# Fitting a helical minibinder to ribosomal protein bS6

How does a small protein grip a surface where greasy and charged side chains lie side by side? On the small ribosomal subunit protein bS6 from Thermotogota, a sheet and its loops display methionine and aromatic rings among arginines and glutamates. A binder has to cover the nonpolar parts while leaving each charge with a partner or with access to water.

The target sequence: MKRIYEVMFIVSPELSEEARNAEVEKVKSWIEEKVGGEIEHWERWGMRKLAYRTHQGYTEGDYAWGIFKAEPDKVNELDGLFRINSQNTFRWQVFRREDLEKAEKNKAKKAEETQEVIVEEPVAADEE

The starting minibinder, 64 residues long, meets it with two helices: GGVDLKAMPENELYDYLLEEMMKEYMAFRASLYKQGKLKEMRGKMSAFMDKMNVKYARLYKAAQ

Structure prediction before any mutation:
Amino acid sequence: MKRIYEVMFIVSPELSEEARNAEVEKVKSWIEEKVGGEIEHWERWGMRKLAYRTHQGYTEGDYAWGIFKAEPDKVNELDGLFRINSQNTFRWQVFRREDLEKAEKNKAKKAEETQEVIVEEPVAADEE
Amino acid sequence: GGVDLKAMPENELYDYLLEEMMKEYMAFRASLYKQGKLKEMRGKMSAFMDKMNVKYARLYKAAQ
């Protein structure tokens, strides 16, 4: 069963803007093609100062963020891909958004109740 | 007990504080969703991240 995940990652400031854009697209392709994930939201937050200097000496990084649905077993593969590519994408986190899963379930339940009420209203109202 | 930041190795300190900061990002972003402020999201998140950089830079420095 697919779960909802959020990813945030930071691309190396040493890369050109064009190369950083390519790295973001590469991560997106990992999620879609290798993980089999469904992207719900995808966003660039851009080059931003870091709170403290990394061991590489970076004081800034290019942030990207997304929300996707995927099978839990497949999401583990994403961490391995990030580790192999860590020179270009030097920081990443993937975490499950159970709050969003609950919100989708509650919304679906409310929609079912509304449909049931609508069906009953036509029958109960004796309308044409 | 609380976590002793000064006792952490630097690489563990980095990871711990990043996780804490990301929890704050998640809570703030969720509150904006709840308020329906989606078109303001990028600007409000950017301002919040700037505040968190100040907070977490101070925490990191104090722990060294």

All structures and effects on binding described here come from computation, and none was measured. Each candidate is made from the current lead, the best design so far, and compared with it. Replacements are always in the binder.

1. What does Asp15Glu/Ser46Thr do? The candidate ranks lower. In the starting design, Asp15 on the first helix forms a salt bridge with target Arg91, and Ser46 on the second hydrogen-bonds to target Arg48. Both replacements keep the functional group and add a carbon, yet the binder can no longer be placed reliably. This pair cannot tell us which is responsible.

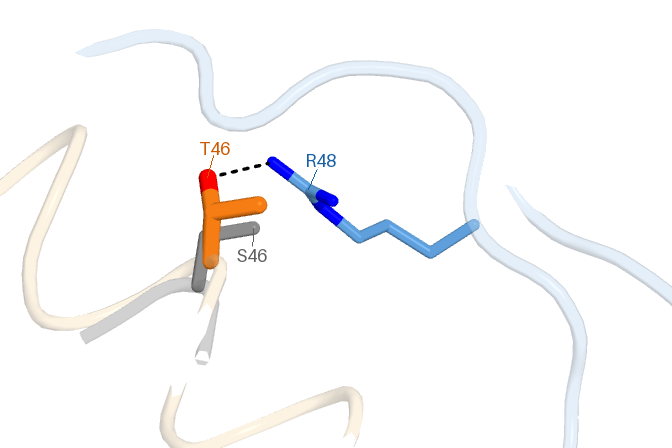
Ser46Thr beside target Arg48, with the old side chain in gray, the new one in orange and the target in blue. Each close-up shows one of several predicted models, with close polar atoms joined by dashes; the description keeps to bonds found in a majority of the models.

2. How does Ser46Ala fare? Predicted affinity is lower. Alanine lacks the hydroxyl that serine can offer target Arg48, so a lost hydrogen bond is a reasonable guess, although there is no dependable model of the complex to confirm it.

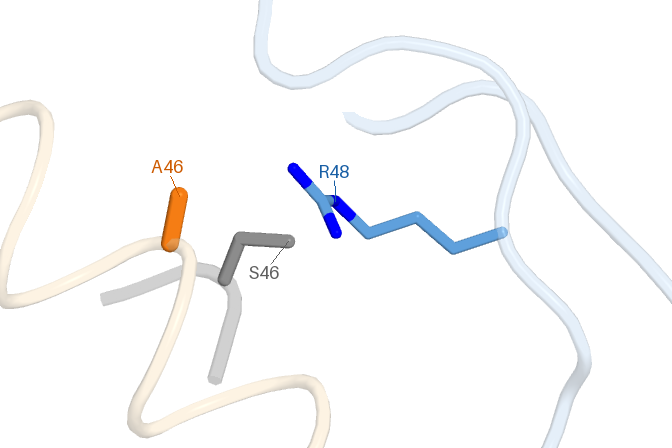
Ser46Ala beside target Arg48.

3. What follows from Leu18His/Met49Phe? The result is inferior by the score, and its binding geometry is uncertain. In the current lead, Leu18 rests against target Arg91, while Met49 lies among target Trp45, Arg48 and Tyr63. Histidine adds polarity at one spot and phenylalanine puts a rigid ring at the other; either could spoil the fit.

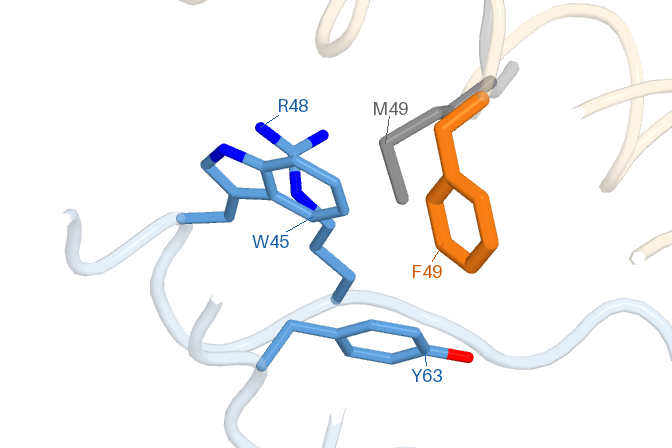
Met49Phe with target Trp45, Arg48 and Tyr63.

4. And Leu18Gly/Ala57Leu? This pair ranks lower, with no trustworthy placement on the target. Glycine removes the side chain that meets target Arg91 and tends to loosen helices. Leucine adds bulk on the second helix, where Ala57 only grazes target Ala51. The two effects cannot be separated here.

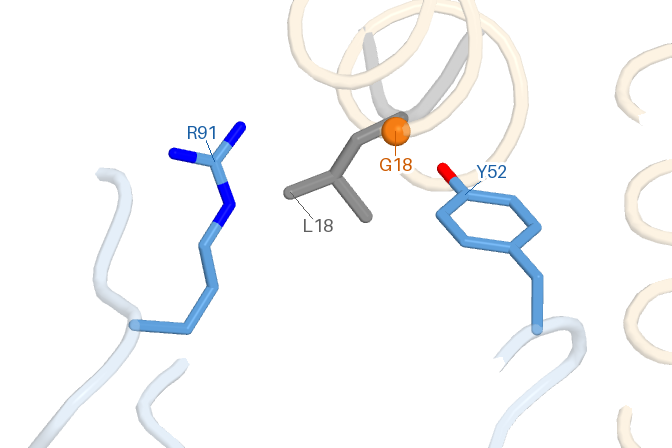
Leu18Gly, overlaid on the earlier design's pose, with target Tyr52 and Arg91.

5. What happens with Ala57Ile alone? The modelled interface deteriorates, and no clear binding arrangement emerges. Alanine's faint contact with target Ala51 might look like room to grow, but a branched side chain may crowd this spot or suit the helix less well.

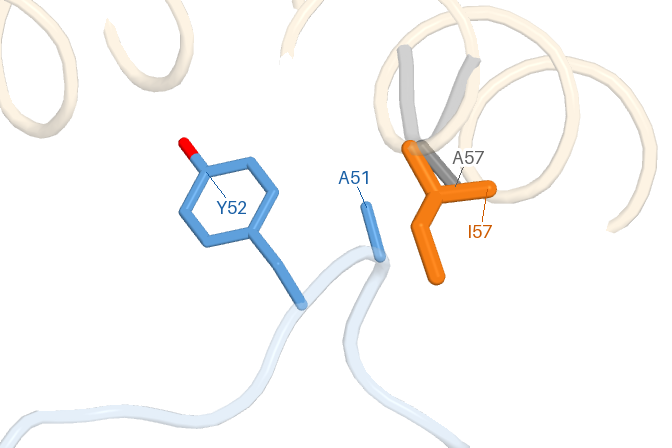
Ala57Ile, overlaid on the earlier design's pose, with target Ala51 and Tyr52.

6. Where does Leu18Gln land? It is inferior by the score. An amide takes the place of the hydrocarbon lying against target Arg91, and the new contacts cannot be predicted with confidence. Arginine has a nonpolar stem beneath its charged tip, which may explain a preference for a nonpolar neighbor.

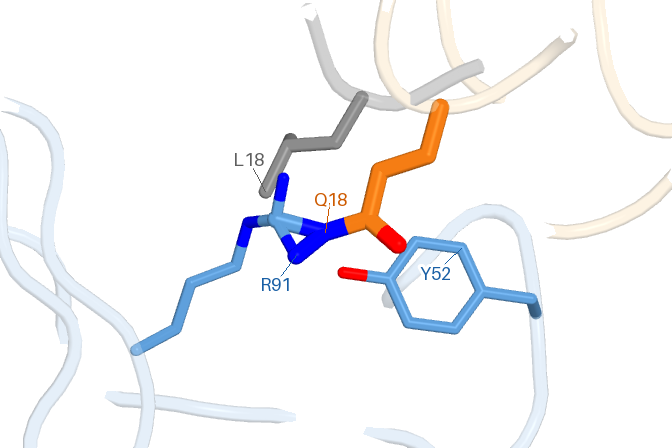
Leu18Gln with target Tyr52 and Arg91.

7. What is the effect of Met22Gly/Tyr33Val? Predicted affinity is lower, and the binder's position is unresolved. Both sites are on the first helix, where Met22 covers target Met8 and Gln93, and Tyr33 just brushes target His41 and Ile67. Losing the methionine's packing seems the likelier cost, but neither replacement is tested alone.

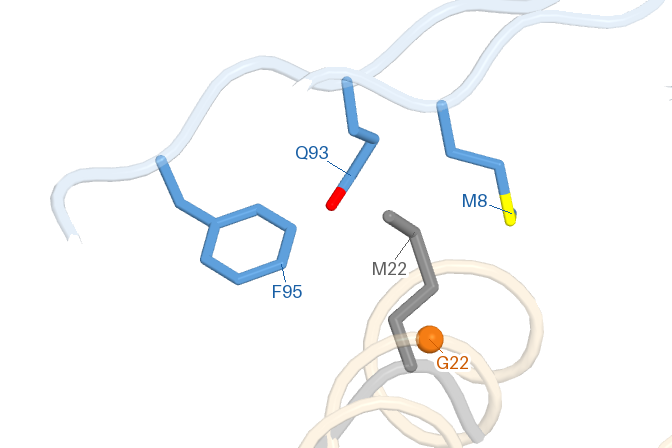
Met22Gly, overlaid on the earlier design's pose, with target Met8, Gln93 and Phe95.

8. How does Leu18Arg/Tyr60Asn compare? It ranks lower and yields no convincing complex. The new arginine would bring a positive charge close to target Arg91, while asparagine removes the ring that leans on target Tyr52 from the end of the second helix. Repulsion, lost packing or both could be at work.

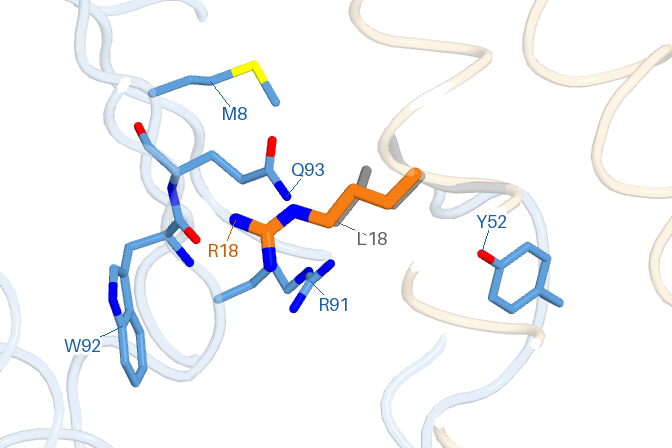
Leu18Arg, overlaid on the earlier design's pose, with target Met8, Tyr52, Arg91, Trp92 and Gln93.

9. What does Asp15Glu do by itself? The modelled interface deteriorates, so the starting design remains the current lead. The charge is unchanged, which suggests that the salt bridge to target Arg91 suits aspartate's shorter reach, though the model is too uncertain to show this. This replacement could account for candidate 1 without any harm from Ser46Thr.

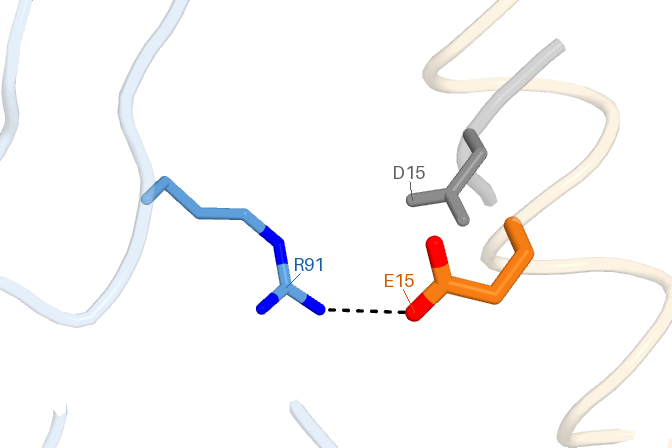
Asp15Glu beside target Arg91.

10. What comes of Tyr14Lys? Predicted affinity is far higher, and this candidate becomes the current lead. Tyr14, on the first helix, lay against target Tyr52 and Thr54, with a backbone hydrogen bond to Tyr52. Lysine keeps all of that, extends along Arg53 and His55 in the same target loop, and hydrogen-bonds to the backbone of Arg53. Binder Asn11 and Asp15 now engage target His55 too, and binder Lys23 meets target Phe95, although Ser46 loses its backbone bond to target Arg48. A flexible hydrogen-bond donor probably follows this loop better than a stiff ring.

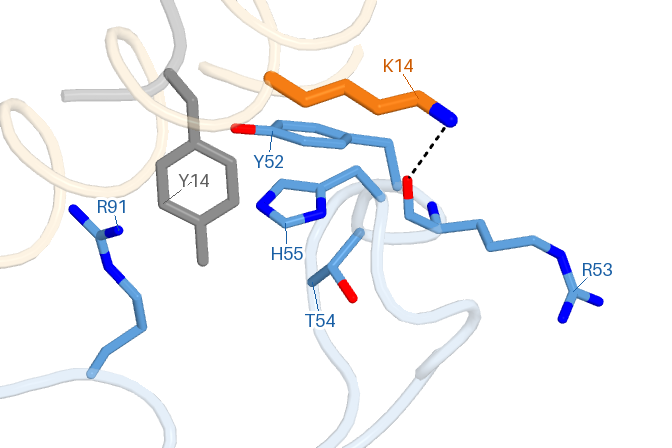
Tyr14Lys with target Tyr52, Arg53, Thr54, His55 and Arg91.

11. How about Leu18Phe/Lys34Ile? The pair ranks far lower. Phenylalanine retains leucine's contacts and adds target Gln93, but isoleucine gives up the hold that Lys34 had on Leu100 and Ala103 in a target helix. The binder shifts: its Tyr25 gains target Glu6 and Phe95, while its Met22 leaves target Ile10 and Arg91, and its Lys14 leaves target Thr54. Either replacement could drive that movement.

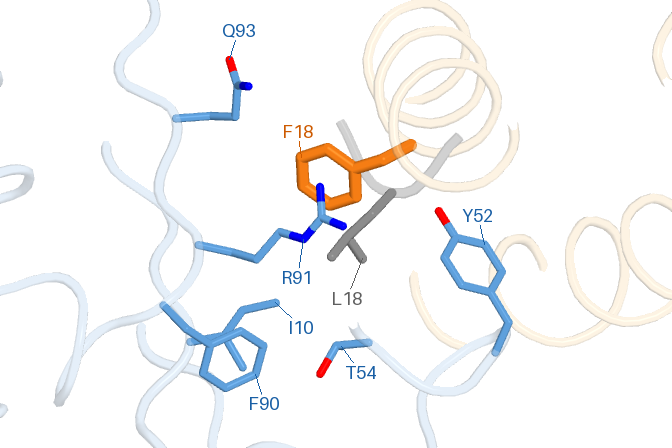
Leu18Phe with target Ile10, Tyr52, Thr54, Phe90, Arg91 and Gln93.

12. What happens with Met22Asp/Ala30Trp? The candidate is far inferior by the score and has no reliable bound structure. In the current lead, Met22 nestles among target Met8, Ile10, Arg91, Trp92 and Gln93, a space that a short, charged aspartate would probably fill poorly. Tryptophan may also be too large where Ala30 skims target Glu6, Trp65, Arg97 and Leu100.

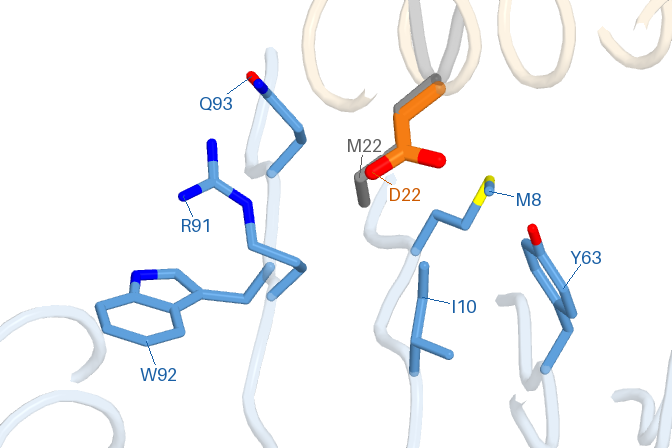
Met22Asp, overlaid on the earlier design's pose, with target Met8, Ile10, Tyr63, Arg91, Trp92 and Gln93.

13. Where does Tyr25Ile/Arg42Phe land? The modelled interface improves, and both replacements are carried forward. On the first helix, isoleucine keeps tyrosine's packing against target Met8 and Trp45 but lets go of Tyr63. On the second, Arg42 hardly reached target Arg44 and Trp45, and phenylalanine finds no lasting partner. Binder Ser46 regains its backbone bond to target Arg48 and binder Asn53 bonds to the backbone of target Ala51, while binder Leu38 parts from target His41. The helices may be seated better, since the contacts at the replaced sites do not explain the gain.

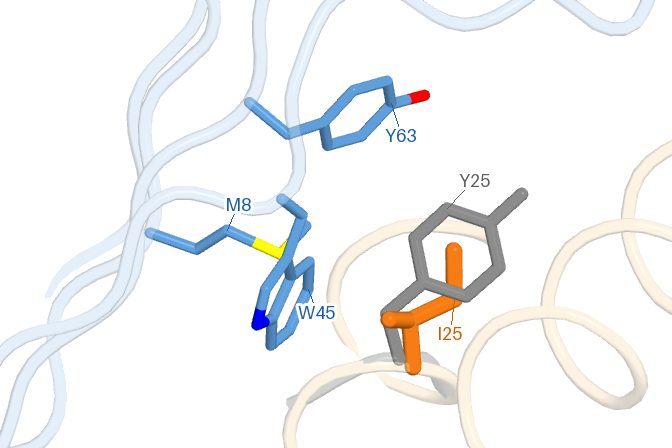
Tyr25Ile with target Met8, Trp45 and Tyr63.

14. What does Glu19Asp/Arg29Ala do? It is superior by the score and takes over as the current lead. Asp19 preserves the salt bridge to target Arg91 and adds a hydrogen bond to target Gln93. Ala29 gives up a salt bridge to target Glu43 but still touches target Trp45 and Trp65. Binder Leu38 and Met41 now reach target His41 and Trp65, respectively. Shorter side chains on the first helix may allow a closer fit, though neither replacement can claim the credit alone.

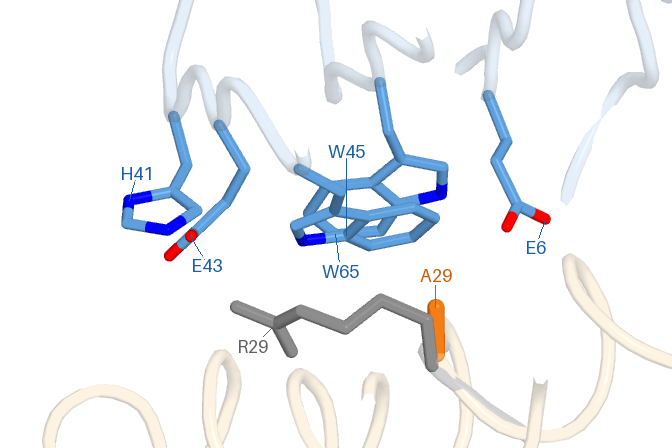
Arg29Ala with target Glu6, His41, Glu43, Trp45 and Trp65.

15. And Leu17Ile/Phe42Tyr? Predicted affinity is about the same, so the pair is not kept. Isoleucine meets target Tyr52 just as leucine does. In the current lead Phe42 has come to rest on target Trp45, and tyrosine does likewise. Similar side chains appear to be doing similar jobs.

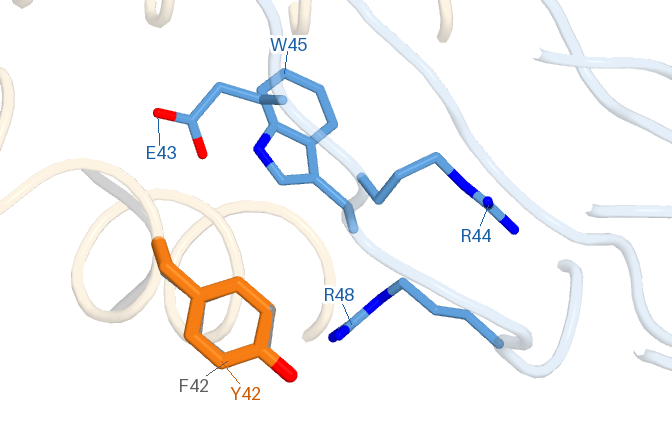
Phe42Tyr with target Glu43, Arg44, Trp45 and Arg48.

16. How does Lys14Gln/Ala30Arg fare? It ranks about level, and the current lead stays. Glutamine hydrogen-bonds to the backbone of target Arg53 and His55, consistent with that loop favoring a flexible donor. Where Ala30 touched target Arg97, arginine adds salt bridges to target Glu6 and Asp99, but also puts its charge near that of Arg97. Attraction and repulsion may cancel.

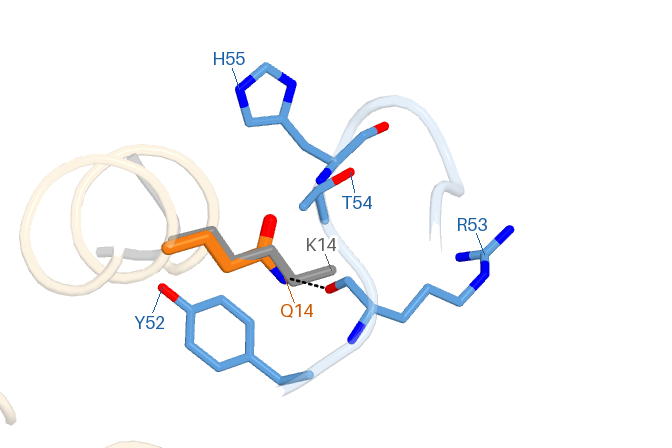
Lys14Gln with target Tyr52, Arg53, Thr54 and His55.

17. What is the effect of Leu18Phe alone? The candidate is essentially tied by the score and is set aside. The ring keeps target Arg91 and adds packing against target Ile10, Leu50 and Tyr52, but binder Lys14 loses packing against target Arg53 and Thr54, perhaps offsetting the gain. This casts suspicion on Lys34Ile in candidate 11, although the surrounding design has changed since then.

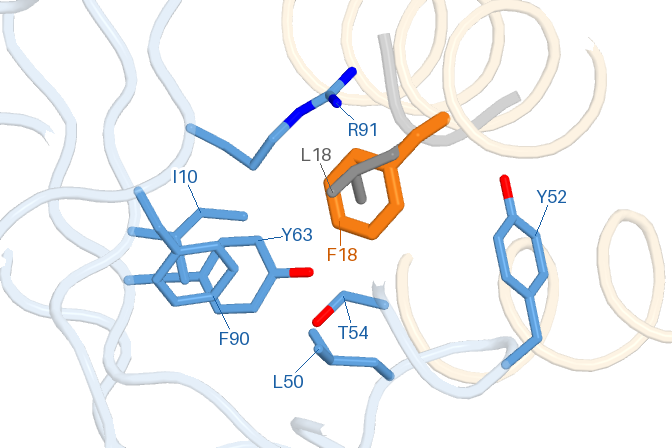
Leu18Phe with target Ile10, Leu50, Tyr52, Thr54, Tyr63, Phe90 and Arg91.

18. What follows from Leu18Ala/Met26Arg? Predicted affinity is little changed, and neither replacement is kept. Alanine maintains the backbone bond to target Tyr52 and the contact with target Arg91, so bulk at position 18 seems optional here. Arginine gives up methionine's packing against target Val7 and Met8 in exchange for a salt bridge to target Glu6 and a hydrogen bond to target Gln93. With the like charge of target Arg97 nearby, that may be an even trade.

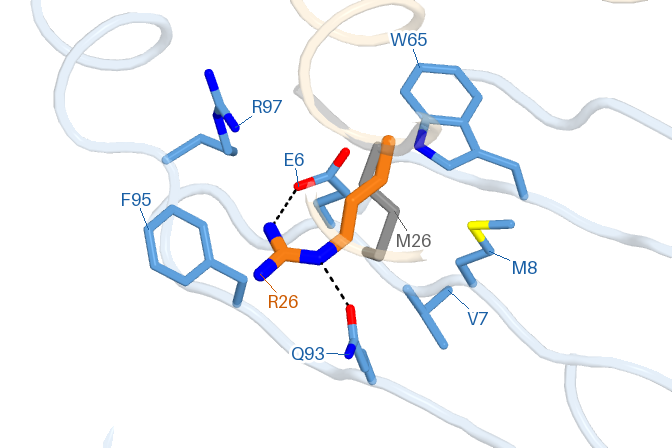
Met26Arg with target Glu6, Val7, Met8, Trp65, Gln93, Phe95 and Arg97.

The best design overall is candidate 14, which carries Tyr14Lys/Glu19Asp/Tyr25Ile/Arg29Ala/Arg42Phe and ranks far higher than the start, with a confidently modelled interface.

Its sequence: GGVDLKAMPENELKDYLLDEMMKEIMAFAASLYKQGKLKEMFGKMSAFMDKMNVKYARLYKAAQ

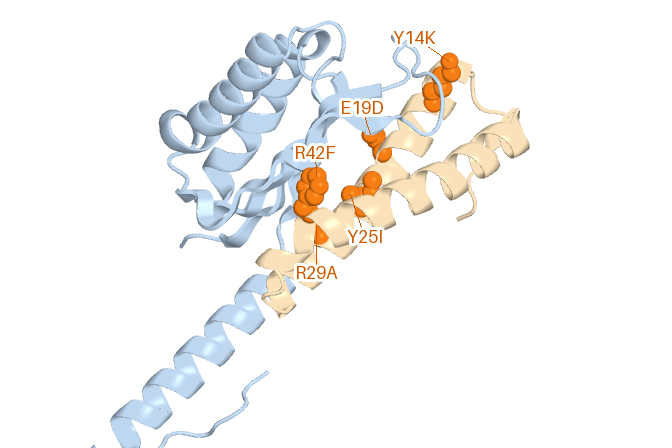
The whole final complex, with the target in pale blue, the binder in pale orange and the side chains that differ from the start as orange spheres.

So what does bS6 want from a binder? The predictions favor a first helix with polar anchors beside a nonpolar middle. The clearest single gain comes from lysine at position 14, a flexible donor that follows the target loop from Tyr52 to His55. Aspartates at 15 and 19 pair with target Arg91, and position 18 between them appears to prefer a nonpolar side chain, with latitude in size. Binder Met22, Ile25 and Met26 cover the sheet around target Met8, a small Ala29 fits against target Trp45 and Trp65, and binder Tyr33 and Lys34 reach target Leu100.

On the second helix, the favored design surrounds target Trp45 with the nonpolar Phe42, Met45 and Met49, and holds target Arg48 with the polar Ser46 and Asp50. Its Asn53 bonds to the target loop's backbone, Ala57 stays small beside target Ala51, and Tyr60 lays a ring against target Tyr52.

The predictions argue against lengthening Asp15, making position 18 polar, removing the hydroxyl at 46 or enlarging Ala57. Paired replacements also warn, less conclusively, against giving up Met22 or Lys34. Extra salt bridges do not by themselves raise predicted affinity on this mixed surface, where a new charge can easily land beside one of its own kind.